# Designing an antibody Fv against a DUF6036 domain-containing protein

The target is a DUF6036 domain-containing protein from Bacillota, or possibly one domain of it: MLEYESTIISPKYKERAIKLNKFRYLNVYLLSPEDIIVSKIIRLEQKDIEDIDELIEIADKELINQIIDEVLLRDDLYESKKNQFIKRLPQFKERYYV

The starting Fv, numbered sequentially along each chain: VH: EVQLQQSGPELVKPGASVKMSCKASGYTYTNFVMHWNKQSHGKSLEWIGYIILNSGKIGYNHKFKGKATLTVDKSSSTAYMDVRTLTSEDSAVYYCGRLFHSENSYWGQGTTLTVSS VL: DVLMTQTPLSLPVSLGDQASISCRSSQTYPDENFQLLVEWYLQKPGQSPKLLIYKNSNRASGVPDRFSGSGSGTDFTLKISRVEAEDLGVYYCFQSRPSRSTFGGGTKLEIK

Backbone model:
């Protein structure tokens, strides 16, 4: 469960996510591989890198770029978070051929 | 199982161009990054660049920019490398390969290019 | 300007010896959370290179456990704990920064 406002994800993540309907009192979603990858760019610790390494094999890289652009258009992120995300983009794109 | 089949050997004159191919089969990946490498006889391997089969996105080693051109035919899963303005220094075995993606690498058999007057 | 400096260029050994081959990259990622991905290859005459180690330290399928890889940052090492005749050939390291990717110059492992 993630609060959208505090998480570096696209505002359109639900359009791609699978909603899990077996929870009566919670709205639980499985993010797309592409949304998961983008959500990990700001932290990018070893576990995040391992996760991205697995997911990138099946991910649509054009969709990853679209999601990055959607995140960059948000105006509700703290400036420090957005700047960290932007700082990591070139190296992320180079490593994963995005 | 992934297979990379390269085009046959080429004997060409200096100043000409050559276009060689690498056909990928037996894969299900959407993100097939194909690398190209050069090995002159008795010398080390040199990385030329990459092309992504499904998008055509490319990156080059700066030493080969302008010398080599990478393209892809998505419908046949075939990558191409065009080497222009050939000199004897371009004589080498050229390999295509899928590198850095799994516990197995996949290399083509190599295309031998001989540039001779 | 990315260089992979591989040492030694020639490594004469007796069978059963331990062997160690070093690769040093002139650059790494500016962000310390990224690390270079290095692959190690063995090439025998007339053959395509064969993968030994991927992602710095993982053995490829079918590679004996006498091969091990280590390293991070800019310094990477391949070790062979007990050299066998089938291990002779030229070893290459290869690092992953796509527009800056390069092979090391190679190390010929040969009998003294």
């Amino acid at each position: 469960m993630l609060e959208y406002e505090s998480t570096i994800i696209s505002p359109k993540y639900k359009e791609r996510a699978i909603k899990l309907n077996k929870f009566r009192y919670l709205n639980v979603y499985l993010l797309s591989p592409e949304d998961i990858i983008v959500s990990k760019i700001i932290r990018l610790e070893q576990k995040d890198i391992e996760d991205i390494d697995e997911l990138i094999e099946i991910a649509d890289k054009e969709l990853i770029n679209q999601i990055i652009d959607e995140v960059l258009l948000r105006d509700d992120l703290y400036e420090s978070k957005k700047n960290q995300f932007i700082k990591r983009l070139p190296q992320f794109k180079e490593r994963y051929y995005v | 199982e992934v297979q990379l089949q390269q085009s046959g050997p080429e004997l060409v004159k200096p100043g000409a161009s050559v276009k060689m191919s690498c056909k990928a089969s037996g894969y299900t990946y959407t993100n097939f990054v194909m690398h190209w490498n050069k090995q002159s006889h008795g010398k080390s391997l040199e990385w030329i660049g990459y092309i992504i089969l499904n998008s055509g996105k490319i990156g080059y080693n700066h030493k080969f920019k302008g010398k080599a051109t990478l393209t892809v035919d998505k419908s046949s899963s075939t990558a191409y490398m065009d080497v222009r303005t050939l000199t004897s220094e371009d004589s080498a075995v050229y390999y295509c390969g899928r590198l850095f993606h799994s516990e197995n690498s996949y290399w083509g058999q190599g295309t031998t290019l001989t540039v001779s007057s | 300007d990315v260089l992979m400096t591989q040492t030694p260029l020639s490594l004469p050994v007796s069978l059963g010896d331990q062997a160690s081959i070093s690769c040093r990259s002139s650059q790494t990622y500016p962000d310390e959370n990224f690390q270079l991905l290095v692959e190690w290859y063995l090439q025998k005459p007339g053959q395509s290179p064969k993968l030994l180690i991927y992602k710095n330290s993982n053995r490829a399928s079918g590679v004996p456990d006498r091969f091990s890889g280590s390293g991070s940052g800019t310094d990477f090492t391949l070790k062979i704990s007990r050299v066998e005749a089938e291990d002779l050939g030229v070893y290459y390291c290869f690092q992953s920064r796509p527009s800056r990717s390069t092979f090391g110059g190679g190390t010929k492992l040969e009998i003294k």

Every structure and binding outcome here is a prediction drawn from a modeled interface, not a measurement.

## Trial 1

What happens with heavy N31->V, heavy R98->L and light R100->N?

The result is a predicted loss, so the starting design remains the parent. In it, heavy N31 hydrogen-bonds to the backbone of target I56 and A59, while heavy R98 and light R100 form salt bridges with target E57 and E94, respectively. The variant cannot be placed reliably, plausibly because valine has no hydrogen-bonding side chain and the arginine charges are gone.

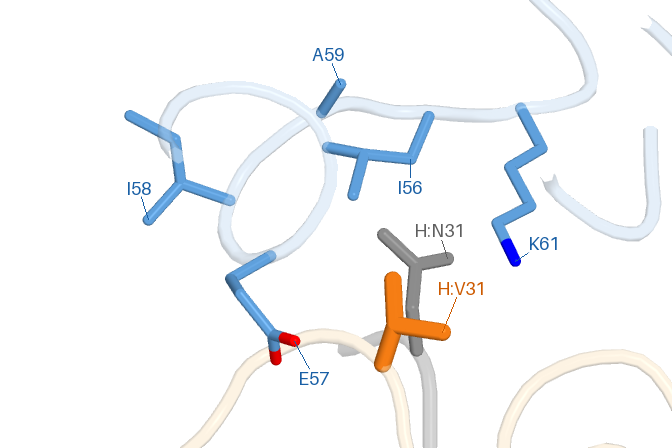
Heavy N31->V is overlaid on the parent's pose, with the old side chain gray, the new one orange, and target residues including I56, A59 and K61 blue. The close-ups each come from a single predicted structure, whose polar contacts are dashed; only those that persist from model to model count as bonds in the text.

## Trial 2

How do heavy N31->E, heavy H35->M and light R100->K fare?

They give a predicted loss, with no dependable pose. Lysine keeps the charge facing target E94, but methionine lacks the ring and polar nitrogens with which heavy H35 meets target Y97. Glutamate also cannot donate hydrogen bonds to the target backbone as heavy N31 can.

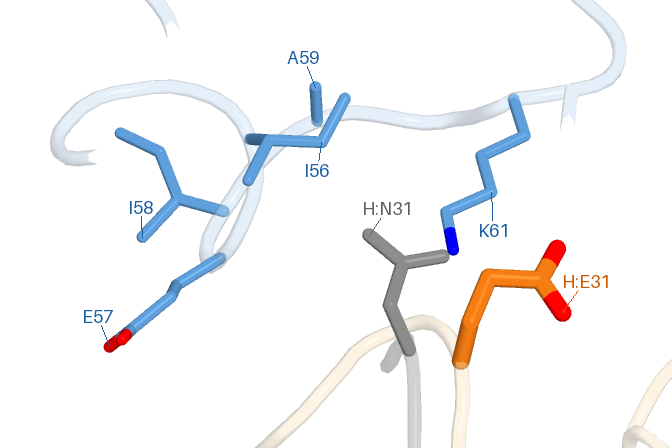
Heavy N31->E appears beside target I56, A59 and K61.

## Trial 3

What follows from heavy N31->S, N54->K and K57->Q, with light D31->W?

A predicted gain makes this the new parent. Heavy position 54, previously without a steady partner, now forms a salt bridge with target D60. Heavy S31 hydrogen-bonds to target K61, and heavy Q57 exchanges packing against target Y97 and V98 for a hydrogen bond to the Y97 backbone.

Light W31 gives up a salt bridge with target R88 but rests against target P90 and Q91 and hydrogen-bonds to E94. The new charge pair and broad ring may both help, though neither is tested alone.

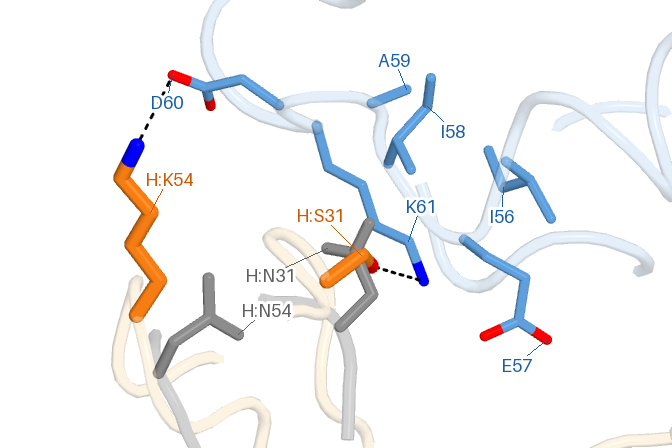
Heavy N31->S and N54->K are shown with target A59, D60 and K61.

## Trial 4

What about heavy Q57->R with light Y29->H, K55->N and R97->F?

This set brings a predicted loss. Heavy R57 extends its hydrogen bonding to the backbone of target V98, and light Y29 has little contact to lose. However, the salt bridges from light K55 to target D53 and light R97 to target E94 disappear. Removing positive partners from these acidic residues probably outweighs the additions.

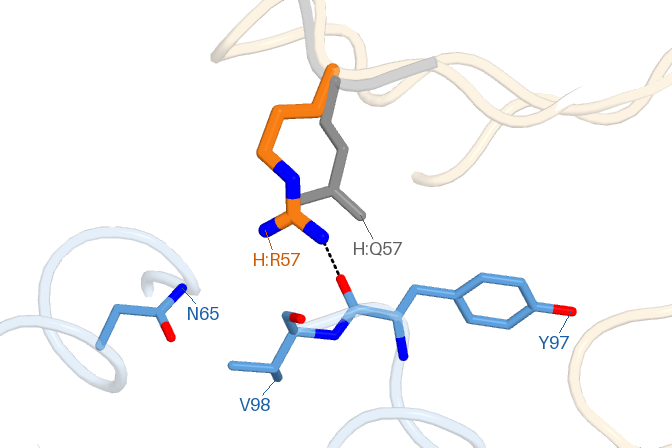
Heavy Q57->R is drawn with target N65, Y97 and V98.

## Trial 5

How does the parent respond to heavy F32->Y, K54->E and F100->Y?

It takes a predicted loss. Heavy Y100 stays against target Y97 and adds a hydrogen bond to the target R95 backbone, while heavy position 32 remains unengaged. The likeliest cost is the charge reversal at heavy position 54, since glutamate cannot pair with target D60 and only grazes target E62.

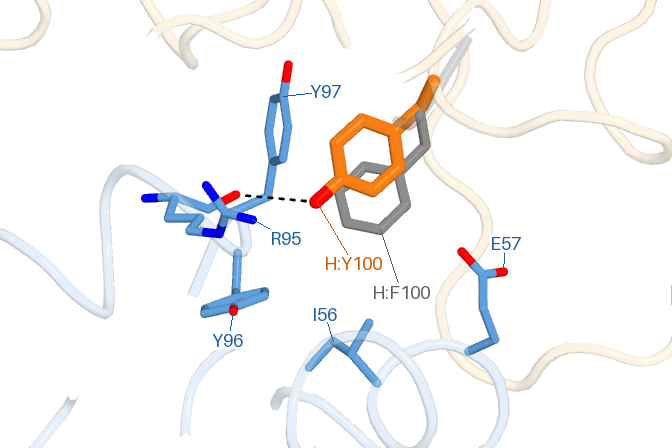
Heavy F100->Y is shown among target I56, R95 and Y97.

## Trial 6

Where do heavy T30->K, V33->I and H101->R lead?

They lead to a predicted gain and are carried forward. Unlike the shorter histidine, heavy R101 reaches target R95, lying against it and hydrogen-bonding to its backbone despite their like charges. Heavy I33 keeps contact with target Y97 using a larger hydrophobic side chain. Heavy K30 still touches target A59 and D60 but loses the hydrogen bonds to target E57 and I58. Arginine's reach may be what compensates.

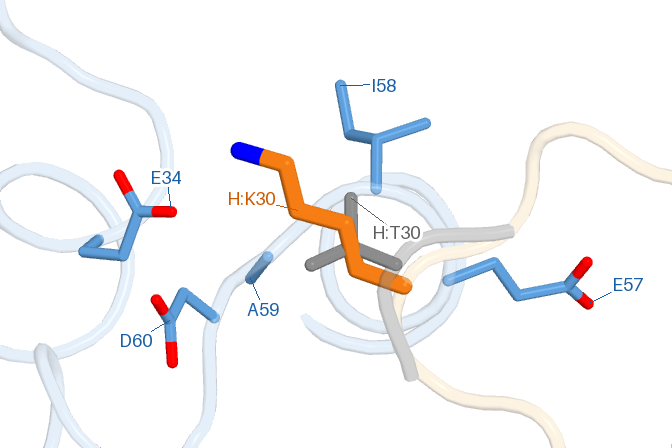
Heavy T30->K appears with target E57, I58, A59 and D60.

## Trial 7

What do heavy F100->L, light W31->L and light P98->H do?

The predicted loss is large, and no reliable pose emerges. In the parent, heavy F100 lies against target I56 and Y97, light W31 against target Q91, and light P98 against target E94 and Y97. Reshaping these surfaces together, while removing proline's constraint on the loop, may spoil the fit.

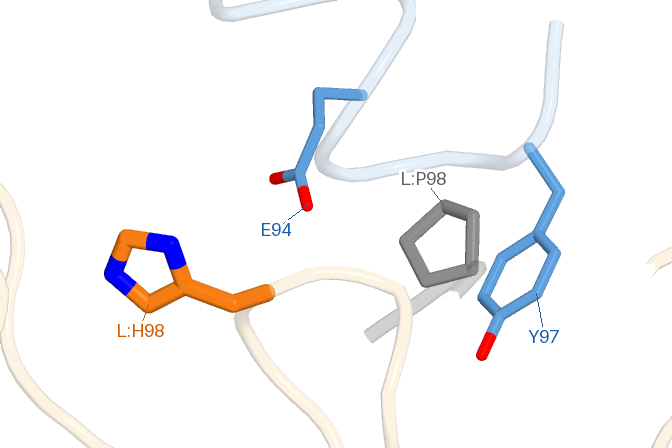
Light P98->H is overlaid on the parent's pose beside target E94 and Y97.

## Trial 8

What if heavy K30->T, S31->N, I33->V and K54->N are combined?

Restoring these starting residues causes a large predicted loss and leaves the pose uncertain. Heavy N54 cannot keep the salt bridge to target D60, and heavy V33 offers target Y97 less surface. The starting design docks with these same residues, so their effect seems to depend on the rest of the binder.

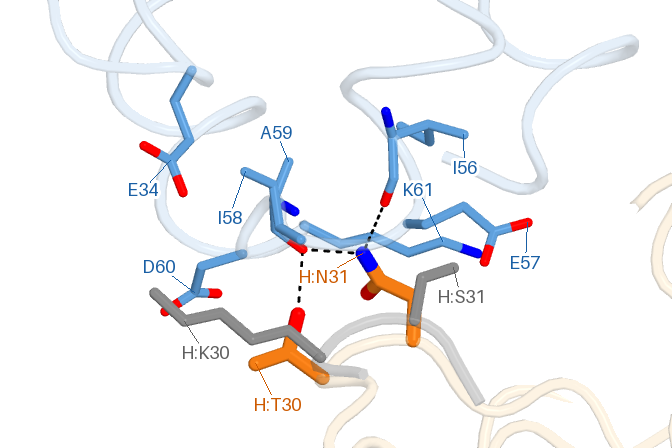
Heavy S31->N and K30->T are drawn near target A59, D60 and K61.

## Trial 9

How do light W31->S, F34->H, K55->R and R97->K affect the design?

They produce a large predicted loss, with no trustworthy placement. Light positions 55 and 97 keep their charge, so suspicion falls more on the aromatic substitutions. Light F34 nestles against target L44, I49, Q91 and R95, a partly hydrophobic patch that may suit histidine poorly. Serine also cannot cover target Q91 as light W31 does.

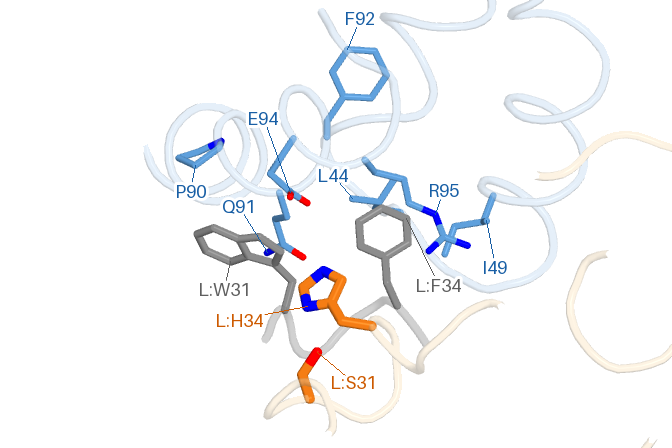
Light F34->H and W31->S are overlaid on the parent's pose near target L44, I49 and Q91.

## Trial 10

What comes of heavy S31->L, S102->K and N104->P, plus light Y29->R?

A large predicted loss follows, and the Fv docks differently. The hydrogen bonds from heavy S102 and N104 to target E57 vanish, as does the packing of heavy S31 against target K61 and light Y29 against target R95. With the whole pose changed, these could be causes or consequences.

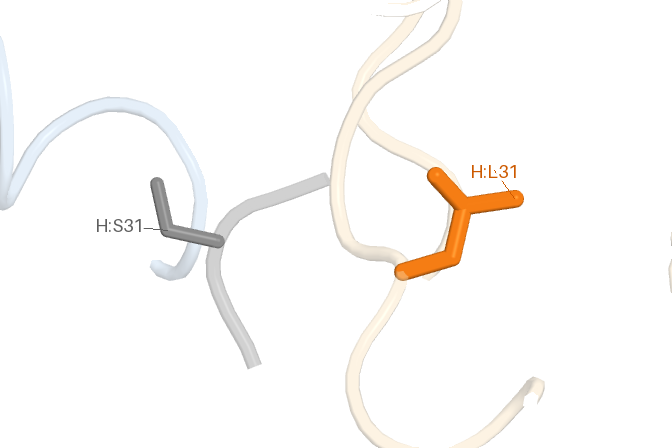
Heavy S31->L is shown with the parent overlaid on the variant's pose and no target residues drawn.

## Trial 11

What is the effect of heavy Y50->L with light F34->Y and S101->V?

It is a large predicted loss, without a credible pose. Heavy Y50 normally sets its ring against target Y97, which light S101 only brushes. Losing that ring could hurt, as could adding a hydroxyl at light position 34, near hydrophobic target L44 and I49.

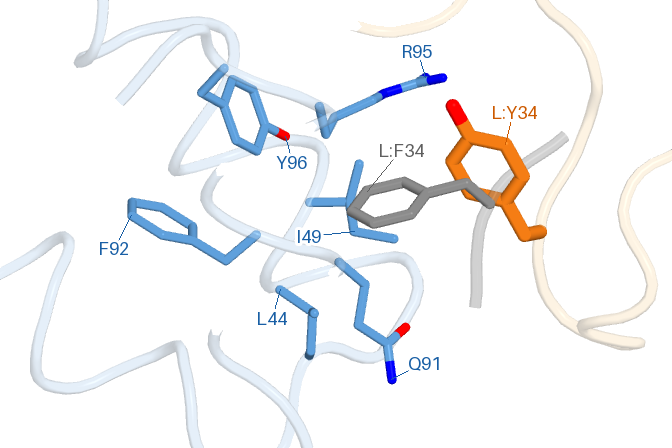
Light F34->Y is overlaid on the parent's pose among target L44, I49, Q91 and R95.

## Trial 12

How do heavy Y50->K and S102->D work with light Y29->H and L37->M?

Together they incur a large predicted loss. The replaced residues all touch the target: heavy Y50 meets target Y97, heavy S102 hydrogen-bonds to target E57, and light Y29 and L37 lean on target R95. Disturbed packing is a reasonable guess, but the variant's placement is too uncertain to confirm it.

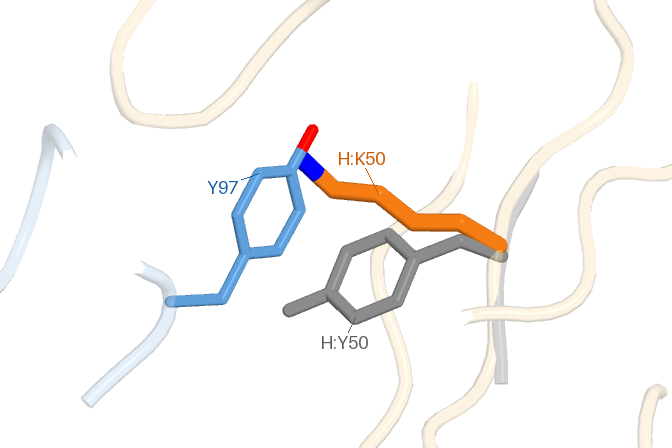
Heavy Y50->K is overlaid on the parent's pose next to target Y97.

## Trial 13

What results from heavy S31->L, heavy S55->I and light S96->F?

The design suffers a large predicted loss and has no settled pose. In the parent, heavy S31 rests against target K61, while heavy S55 and light S96 skim target E62 and Y97, respectively. Bulky hydrophobic groups may not fit where these serines sit.

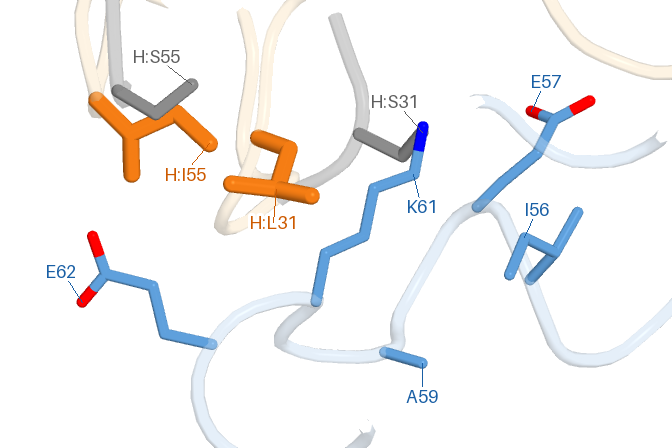
Heavy S31->L and S55->I are overlaid on the parent's pose near target K61 and E62.

## Trial 14

What happens with heavy F100->G, heavy S102->E and light R100->G?

This combination earns a predicted gain and becomes the parent. Heavy G100 gives up packing against target I56 and Y97, but heavy H35 and R101 now meet that tyrosine, perhaps because glycine leaves room. Light R100 has no steady contact left to lose at this stage. Heavy E102 trades a hydrogen bond to target E57 for packing that brings like charges together, so its contacts do not readily explain the gain.

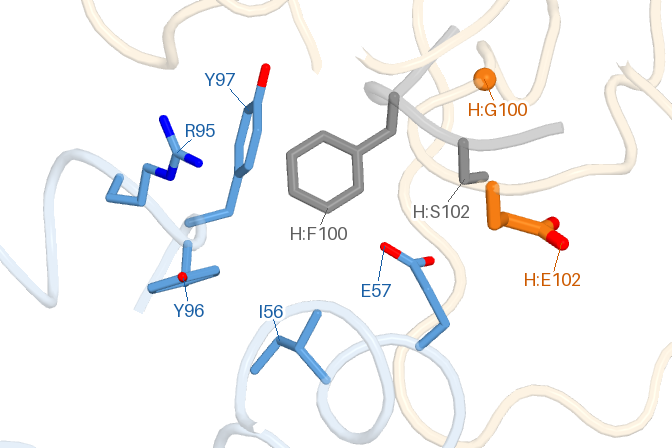
Heavy F100->G and S102->E appear with target I56, E57 and Y97.

## Trial 15

How do heavy S31->D, heavy H35->K and light L37->Y turn out?

They yield a large predicted loss, and the complex cannot be modeled with confidence. Aspartate might seem suited to target K61, but heavy S31 hydrogen-bonds to that residue's backbone, a role aspartate may not fill. Heavy K35 would also put a charge beside target Y97, and light Y37 could crowd target R95.

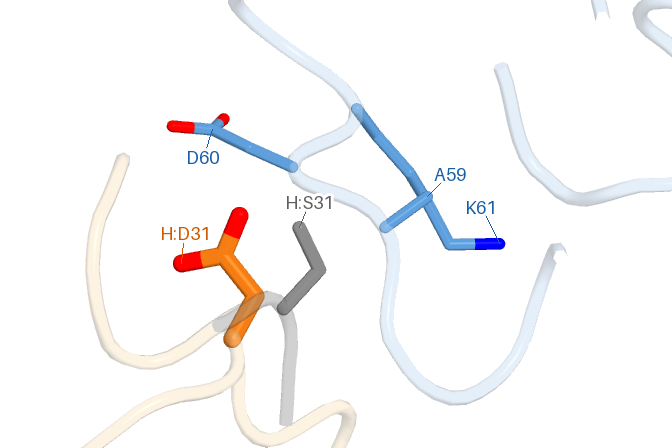
Heavy S31->D is overlaid on the parent's pose by target A59, D60 and K61.

## Trial 16

What do heavy S31->N, K54->Q and R101->H bring?

A large predicted loss results. Heavy N31 still touches target K61 and finds a hydrogen bond to the target A59 backbone. Heavy Q54, however, loses the salt bridge to target D60, and heavy H101 only grazes target R95 and Y97. This supports, without isolating, the value of lysine's charge and arginine's length.

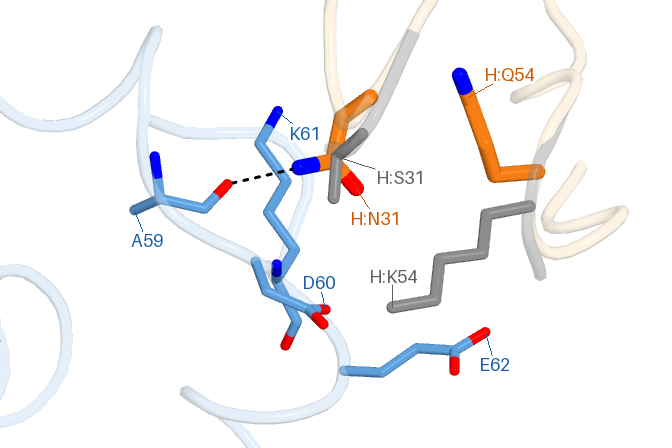
Heavy S31->N and K54->Q are shown with target A59, D60, K61 and E62.

## Trial 17

Where do heavy Y50->I and S55->H, with light W31->D and R97->N, leave the design?

They leave it with a large predicted loss and an unresolved pose. The substitutions remove the rings of heavy Y50 from target Y97 and light W31 from target Q91 and E94, along with the charge of light R97 facing target E94. Any of these may matter, as may the added bulk of heavy H55 near target E62.

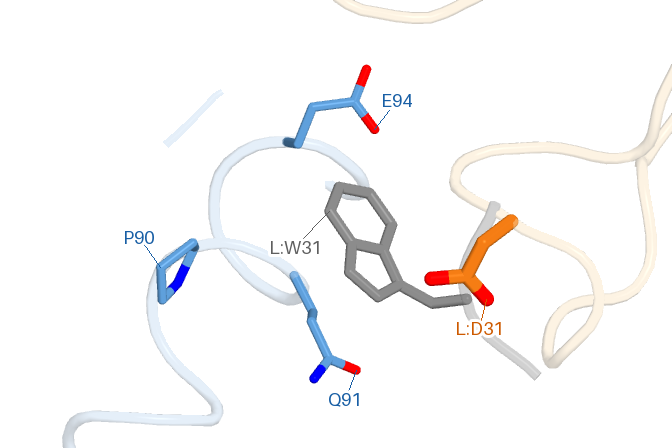
Light W31->D is overlaid on the parent's pose beside target P90, Q91 and E94.

## What the target wants from a binder

The best design comes from trial 14: VH: EVQLQQSGPELVKPGASVKMSCKASGYTYKSFIMHWNKQSHGKSLEWIGYIILKSGQIGYNHKFKGKATLTVDKSSSTAYMDVRTLTSEDSAVYYCGRLGREENSYWGQGTTLTVSS VL: DVLMTQTPLSLPVSLGDQASISCRSSQTYPWENFQLLVEWYLQKPGQSPKLLIYKNSNRASGVPDRFSGSGSGTDFTLKISRVEAEDLGVYYCFQSRPSGSTFGGGTKLEIK

It carries heavy T30->K, N31->S, V33->I, N54->K, K57->Q, F100->G, H101->R and S102->E, with light D31->W and R100->G. Its predicted gain over the start is large, and its interface is modeled with moderate confidence.

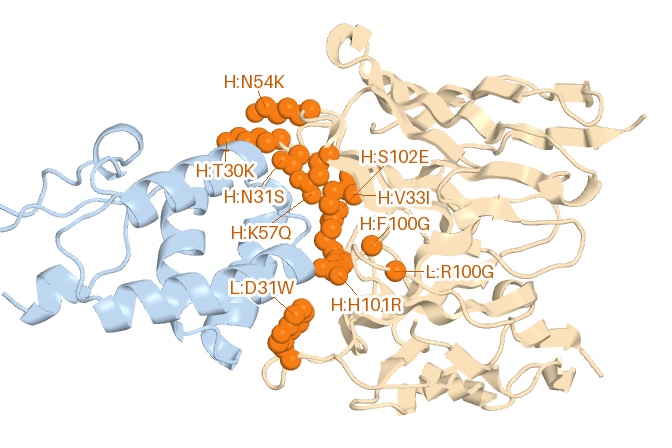
The final complex shows the target in pale blue and the binder in pale orange, with side chains that differ from the start as orange spheres.

Because the substitutions come in groups, preferences at single positions are inferences. The predictions favor surrounding target Y97 with rings and hydrophobic side chains: heavy I33, H35 and Y50, and light P98. They also favor aromatic light F34 against target L44 and I49, light W31 over target Q91, and aliphatic light L37 beside target R95.

Positive side chains are favored opposite the target's acidic residues, with heavy K54 at target D60, heavy R98 at target E57, light K55 at target D53 and light R97 at target E94. Small heavy S31, polar heavy Q57 and long heavy R101 hydrogen-bond to the target backbone at K61, Y97 and R95, respectively, while heavy position 100 can do without a side chain.

The predictions disfavor combinations that remove those positive charges, enlarge heavy S31, or replace the rings of heavy Y50, light W31 and light F34.